A proline in a surface loop stands out at this site on the SnoaL-like polyketide cyclase from Chitinophaga. The site also takes in a second loop and a helix bearing both aromatic and charged side chains. The binder is a nanobody, and all structures and binding outcomes here are computed predictions, not experimental measurements.

Target sequence: MTTQEKNKIIVRKFNEEFLMNGDLEVFETVVDKDFINYNFPASEDTRTITRDFIYTLHKAITNRKLTIIDMLTEGDKVVTFKTIEGTLSAPFMNATVIGSKITLKIIDIVQLRDEKYIGHWSVREVII

Starting nanobody: EVQLVESGGGLVQAGGSLRLSCVASGIDIGDYPMAWYRQPPGNERDWVATILEDRPDYADSVKGRFTVSRDNAKNTLYLQMNSLEPEDTATYYCWDLATMIWGQGTLVTVSS

A model of the two together, with the target as the first chain:
């Protein structure tokens, strides 16, 4: 199995088990201590901010469904095009209408080293 | 509408103290991680502190001098700043992690 094939499996596992279900053991195992999330303001610990952001996503969006539309690799990076659908239960990003259907349309890039996340970039569109 | 409004900034001599407040509306701050950032003149915003429930985290440069806390009944985030130094001069912002909304900022000037 190539490194790129292993990396896709890891990213799929992370999406299904941590992003969707909040499995903290998966987060701690997969996310390197030196991990940087470039979507958040400068911080000494964007790893912790990333964990806490997913906690807020779980509180704000209920009945979540993940659809991975495509997953591409180049070198040490995995690009994922996905949607997360659910019900808005508290304000999240620019969405404030509680009870509405919400869709997050996401393209992200994860950089991996030794089967661990070391970098993350994403763009997101919030659809109500 | 979600809003964050900072207050409590001002001019203070080195060694002094200030307490900043960030009043939130449109969200319940008890449900979300909240943070303080600061922007020194001519520089980018730097992280200062984050609080999730009862667990604070601090930047090394402020650890032991600054305390982040919140009062959920008042929907208000606080930053107690002690032993202020001229290098703490900045505009201080609160930031809501869930909505990624910034407040308008409150200026702190520490004179030597």
């Amino acid at each position: 199995m190539t490194t790129q094939e292993k990396n896709k499996i890891i990213v799929r596992k992370f999406n299904e088990e941590f992003l969707m279900n909040g499995d903290l053991e998966v987060f701690e195992t997969v996310v390197d201590k030196d991990f940087i999330n470039y979507n958040f303001p400068a911080s000494e610990d964007t790893r912790t901010i990333t964990r806490d952001f997913i906690y807020t996503l779980h509180k704000a969006i209920t009945n979540r469904k993940l659809t991975i539309i495509d997953m591409l690799t180049e070198g040490d990076k995995v690009v994922t095009f996905k949607t997360i659908e659910g019900t808005l239960s508290a304000p999240f990003m620019n969405a404030t209408v509680i009870g509405s259907k919400i869709t997050l349309k996401i393209i992200d890039i994860v950089q991996l080293r030794d089967e661990k996340y070391i970098g993350h970039w994403s763009v997101r569109e919030v659809i109500i | 509408e979600v809003q964050l409004v900072e207050s409590g900034g001002g001019l203070v001599q080195a060694g002094g103290s200030l307490r900043l407040s960030c009043v939130a509306s449109g969200i319940d701050i008890g449900d979300y991680p909240m943070a303080w950032y600061r922007q020194p003149p001519g520089n980018e915003r730097d992280w200062v502190a984050t609080i999730l429930e009862d667990r604070p985290d601090y930047a090394d440069s402020v650890k032991g001098r600054f305390t982040v806390s919140r009062d959920n009944a008042k929907n208000t985030l606080y930053l107690q700043m002690n032993s202020l130094e001229p290098e703490d001069t900045a505009t201080y912002y609160c930031w809501d992690l869930a909505t990624m909304i910034w407040g308008q900022g409150t200026l702190v000037t520490v004179s030597s």

Numbering is sequential along each chain and follows no antibody scheme. Initially, the nanobody's CDR1 and CDR3 meet that proline, target P91, as well as the helix. CDR2 lies against the helix, and framework residues cover target P41 and S43.

## Glutamine at position 26

With G26->Q, predicted binding comes out about equal to that of the starting design, which remains the running best. Glycine and glutamine alike only graze target P91, so the added side chain finds little to do.

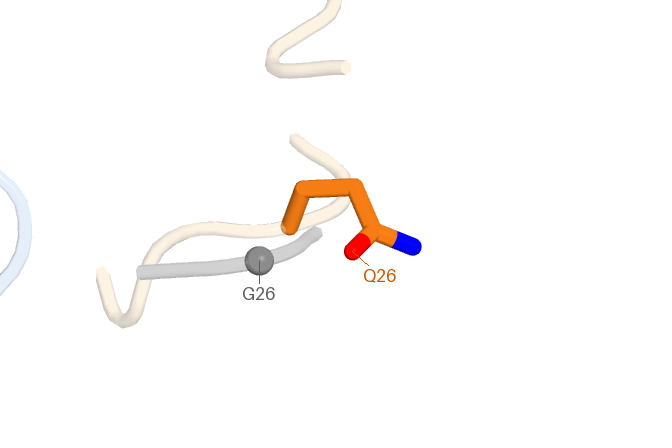
G26->Q, with the old side chain gray and the new one orange; target residues, blue in close-ups, are too distant to appear here. The close-ups each come from a single predicted structure, whose polar contacts are dashed; the description keeps to bonds found in a majority of the models.

## Aspartate at position 52

The computed verdict on L52->D is much worse binding. Binder L52 rests against target Y55, whereas the mutant cannot be placed reliably on the target. Aspartate probably sacrifices a hydrophobic contact while bringing negative charge near the target's own D52.

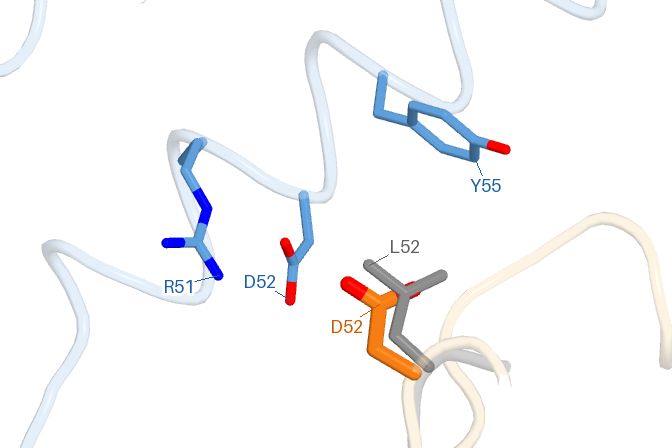
L52->D laid onto the earlier pose, with target R51, D52 and Y55.

## Alanine at position 97

L97->A is predicted to be highly unfavorable. This CDR3 leucine lies among target F40, I49, D52 and F53, and with alanine no dependable binding arrangement emerges. A methyl group is presumably too small to fill this largely hydrophobic patch.

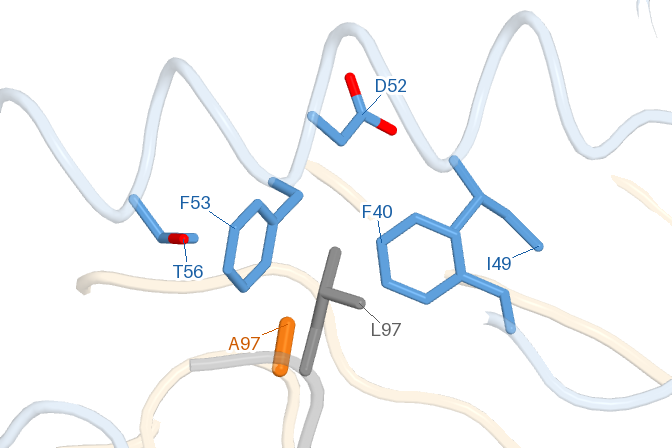
L97->A laid onto the earlier pose, with target F40, I49, D52, F53 and T56.

## Proline at position 99

If the binder acquires T99->P, the complex is expected to be far less stable. The threonine contacts target P91, while the mutant's position on the target is uncertain. Proline restricts the backbone and may distort CDR3 just where binder A98 forms a backbone hydrogen bond with target M93.

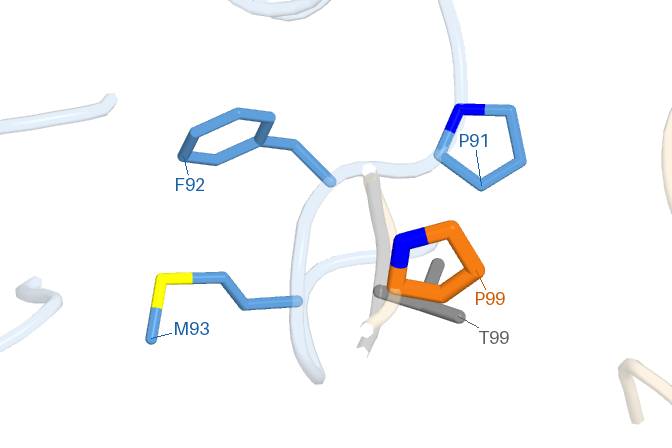
T99->P beside target P91, F92 and M93.

## Threonine at position 32

With Y32->T, modelled binding comes out stronger, and the mutant becomes the running best. The tyrosine lies against target T56 and hydrogen-bonds to the P91 backbone, whereas threonine only brushes T56. Binder R55 also loses its salt bridge to target D52. These losses do not explain the gain.

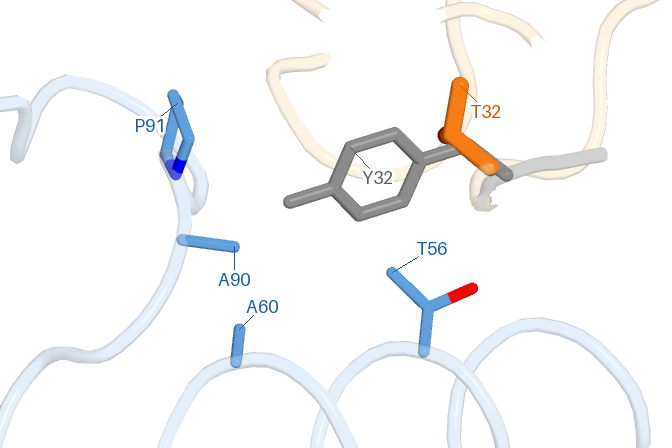
Y32->T with target T56, A60, A90 and P91.

## Glutamine at position 100

For M100->Q, the predicted verdict is improved binding, and the substitution is kept. Methionine sits against target F40 and F53, while glutamine scarcely reaches them or R124. Binder A98 and T99 lose contact with target T56 and M93, respectively. A polar residue may suit a partly exposed position, but the contacts offer no clear reason.

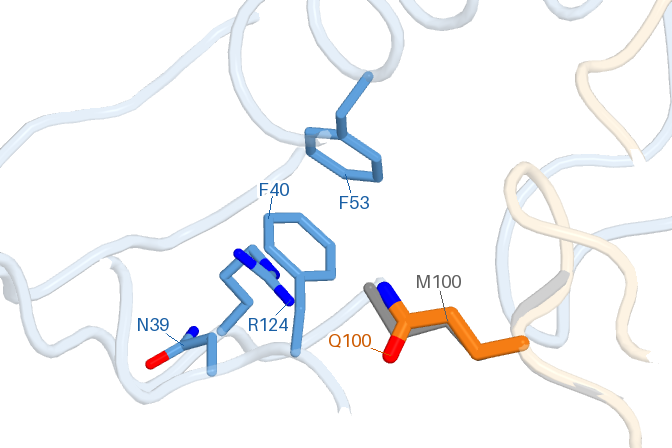
M100->Q with target N39, F40, F53 and R124.

## Valine at position 33

P33->V is computed to be favorable and is carried forward. Proline touches target D52 and T56, and valine at this stage retains only D52. Binder L97 loses contact with target D52, but the backbone of binder G30 gains a hydrogen bond to target Y55. Removing the proline ring may let CDR1 settle better against the helix.

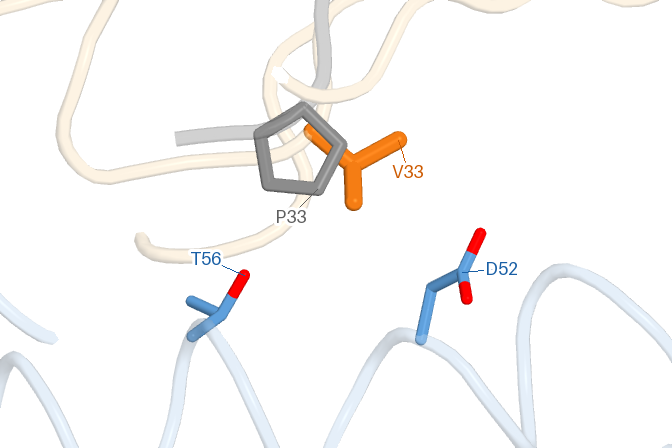
P33->V beside target D52 and T56.

## Arginine at position 57

Once the binder acquires D57->R, the complex is predicted to be more stable, giving a new running best. Aspartate hardly reaches target T48, whereas arginine lies along it and forms salt bridges with target D45 and D52. Matching this acidic surface apparently outweighs the nearby positive charge of target R51 and the contacts lost by binder V33, Y37 and W47.

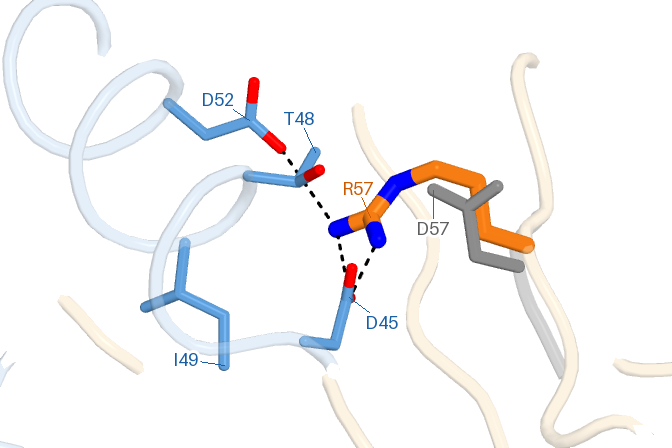
D57->R with target D45, T48, I49 and D52.

## Glutamine at position 98

With A98->Q, predicted binding comes out weaker than for the running best. The backbone bond to target M93 survives, but glutamine trades alanine's contact with T56 for packing and a hydrogen bond at P91. Framework contacts increase, while binder G30, D31 and E53 lose contacts with target Y55 or A90. The position may prefer a nonpolar group facing T56.

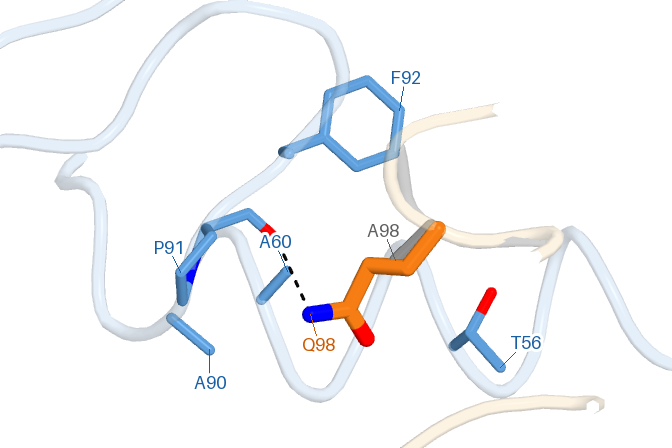
A98->Q with target T56, A60, A90, P91 and F92.

## Leucine at position 98

The modelled verdict on A98->L is steady binding, so alanine stays. Leucine preserves the contacts with target T56 and M93 and extends to A60 and F92, and binder E53 gains a salt bridge to target K59. Losses at binder G30 and T99 may offset these additions.

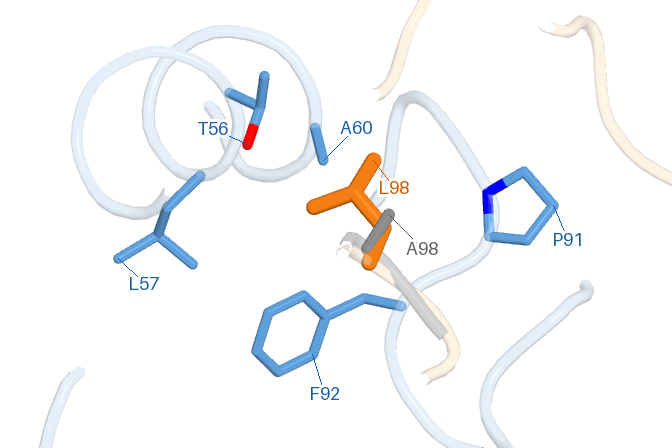
A98->L with target T56, L57, A60, P91 and F92.

## Leucine at position 34

M34->L is predicted to be favorable and joins the running best. Neither residue touches the target consistently, so the effect is probably indirect, through the packing that supports CDR1. Binder V33 and W47 gain contacts with target Y55 and E44, respectively, while binder G30 and T99 lose theirs with Y55 and M93.

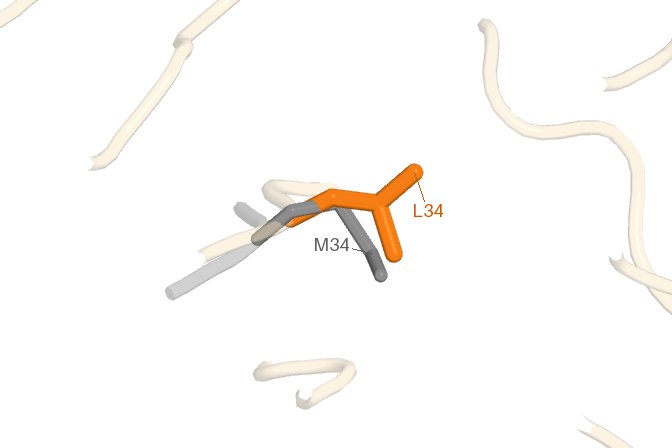
M34->L, with no target residue near enough to draw.

## Valine at position 27

Should the binder acquire I27->V, the complex is expected to be about as stable as before, and isoleucine is retained. Both branched side chains rest on target P91, suggesting that isoleucine's extra carbon contributes little.

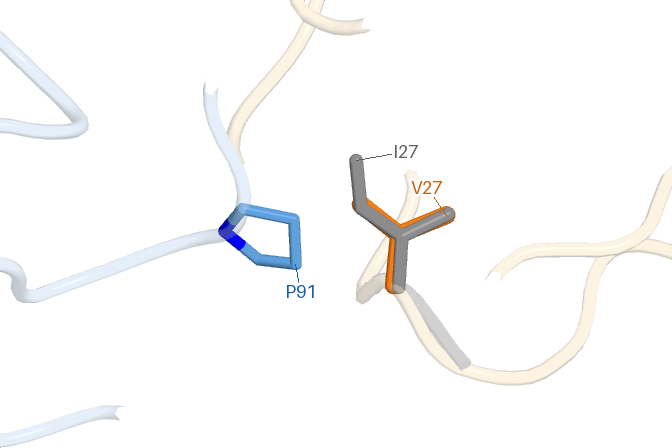
I27->V beside target P91.

## Histidine at position 26

With G26->H, computed binding comes out level with the running best, which is unchanged. Like glycine, histidine makes only glancing contact with target P91.

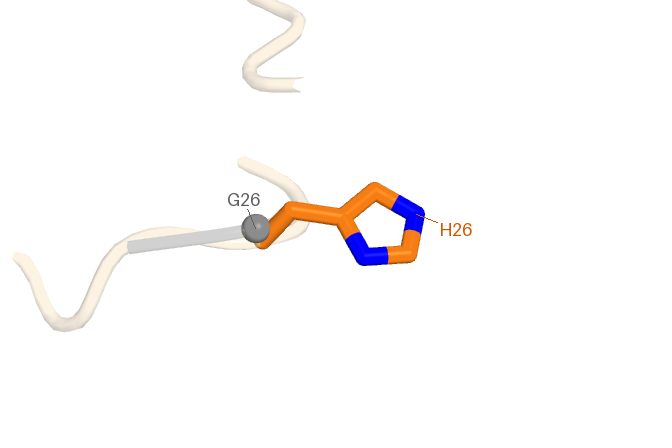
G26->H, with no target residue within drawing range.

## Proline at position 33

For the reversion V33->P, the predicted verdict is worse binding. Valine now contacts target Y55 and T56, while proline keeps only T56, and binder V2, D31 and L97 also lose contacts. Valine is thus preferred in both backgrounds, consistent with proline constraining the loop unfavorably.

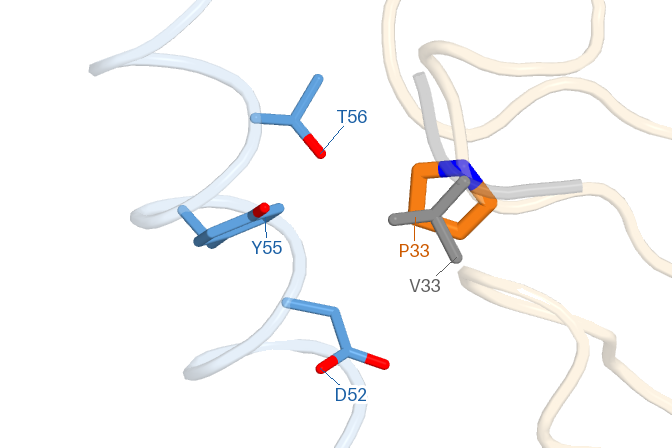
V33->P with target D52, Y55 and T56.

## Glutamate at position 99

T99->E is modelled as unfavorable. Glutamate keeps threonine's contact with target P91, adds F92 and M93, and hydrogen-bonds to the backbone of F92 and N94. The richer contacts do not account for the result, although partly burying an unpaired charge could cost more than they return.

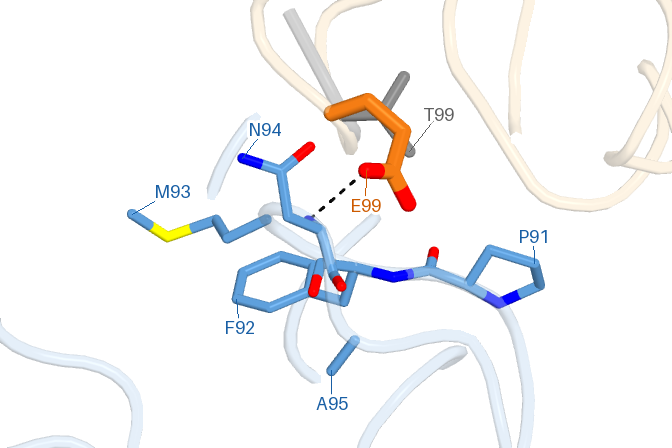
T99->E along target P91, F92, M93, N94 and A95.

## Aspartate at position 26

If the binder takes G26->D, the predicted stability of the complex is about the same, and glycine stays. Aspartate likewise just skims target P91, as befits a position at the rim of the interface.

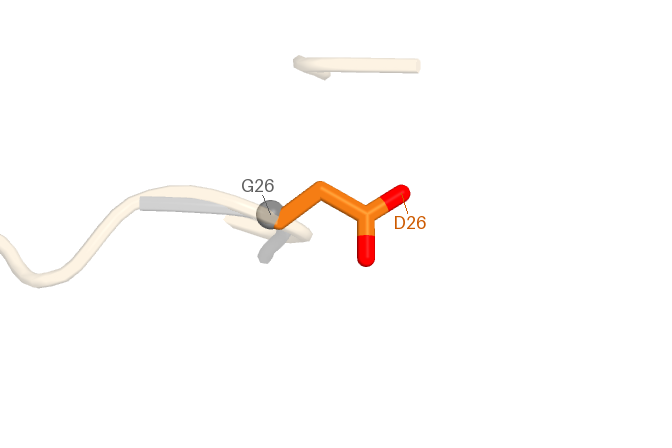
G26->D, with no target residue close enough to show.

## Glutamate at position 97

With L97->E, predicted binding comes out weaker than for the running best. Leucine here spans target F40, I49, D52, F53 and T56. Glutamate keeps the phenylalanines and hydrogen-bonds to T56 but loses I49 and D52, and binder V33 loses its helix contacts. A carboxylate probably fits poorly among nonpolar groups beside an aspartate.

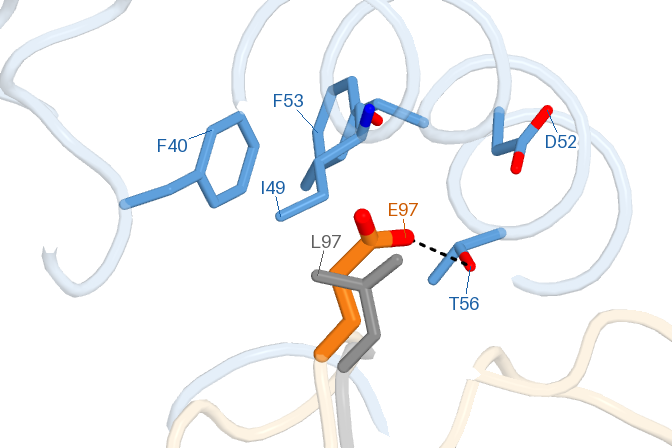
L97->E with target F40, I49, D52, F53 and T56.

## Tyrosine at position 53

The computed verdict on E53->Y is little change in binding, and the substitution is not kept. Tyrosine still lies against target Y55 but lacks glutamate's hydrogen bond, and binder V33 loses contact with that ring. A hydrogen bond from binder G30 to Y55 and a salt bridge from binder R57 to target D45 may compensate.

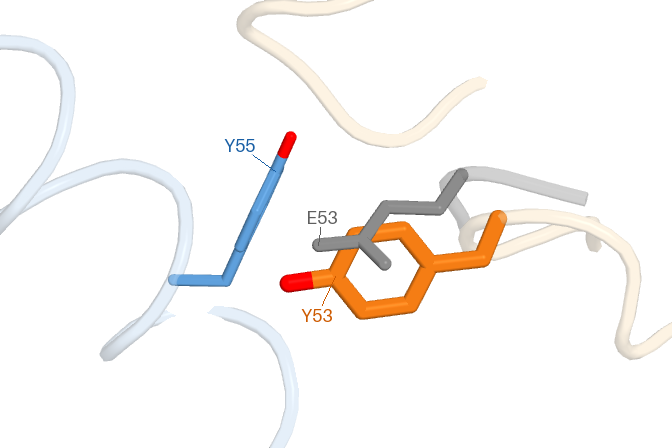
E53->Y beside target Y55.

## The resulting design and the site's preferences

The best design overall carries Y32->T, P33->V, M34->L, D57->R and M100->Q. It is predicted to bind far better than the starting nanobody, with a confidently modelled interface.

Final nanobody: EVQLVESGGGLVQAGGSLRLSCVASGIDIGDTVLAWYRQPPGNERDWVATILEDRPRYADSVKGRFTVSRDNAKNTLYLQMNSLEPEDTATYYCWDLATQIWGQGTLVTVSS

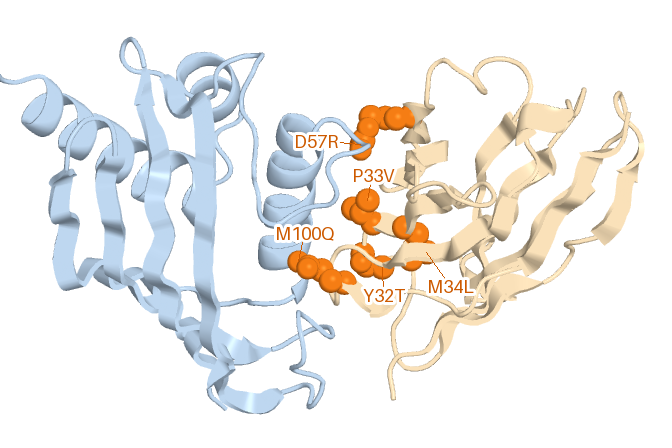
The final complex, with the target pale blue, the binder pale orange and the substituted side chains as orange spheres.

The predictions favor hydrophobic anchors on the target helix: binder L97 in the patch around target F40, I49 and F53, and binder L52 against target Y55. Beside them, they favor arginine at position 57, which pairs with target E44 and D52 in the final model. The target's P91 loop is held by binder I27 and T99 and by the backbone of position 98, where alanine and leucine serve about equally. Framework aromatics Y37 and W47, with W95 of CDR3, cover the target's P41 loop.

The predictions also prefer threonine, valine and leucine at binder positions 32 to 34 and glutamine at 100, possibly for reasons of loop shape or solvation. Positions 26, 27 and 53 tolerate the substitutions tried. Disfavored choices are acidic residues at 52, 97 or 99, alanine at 97, glutamine at 98, and proline at 33 or 99. Additional contacts alone are an unreliable guide to stronger predicted binding at this site.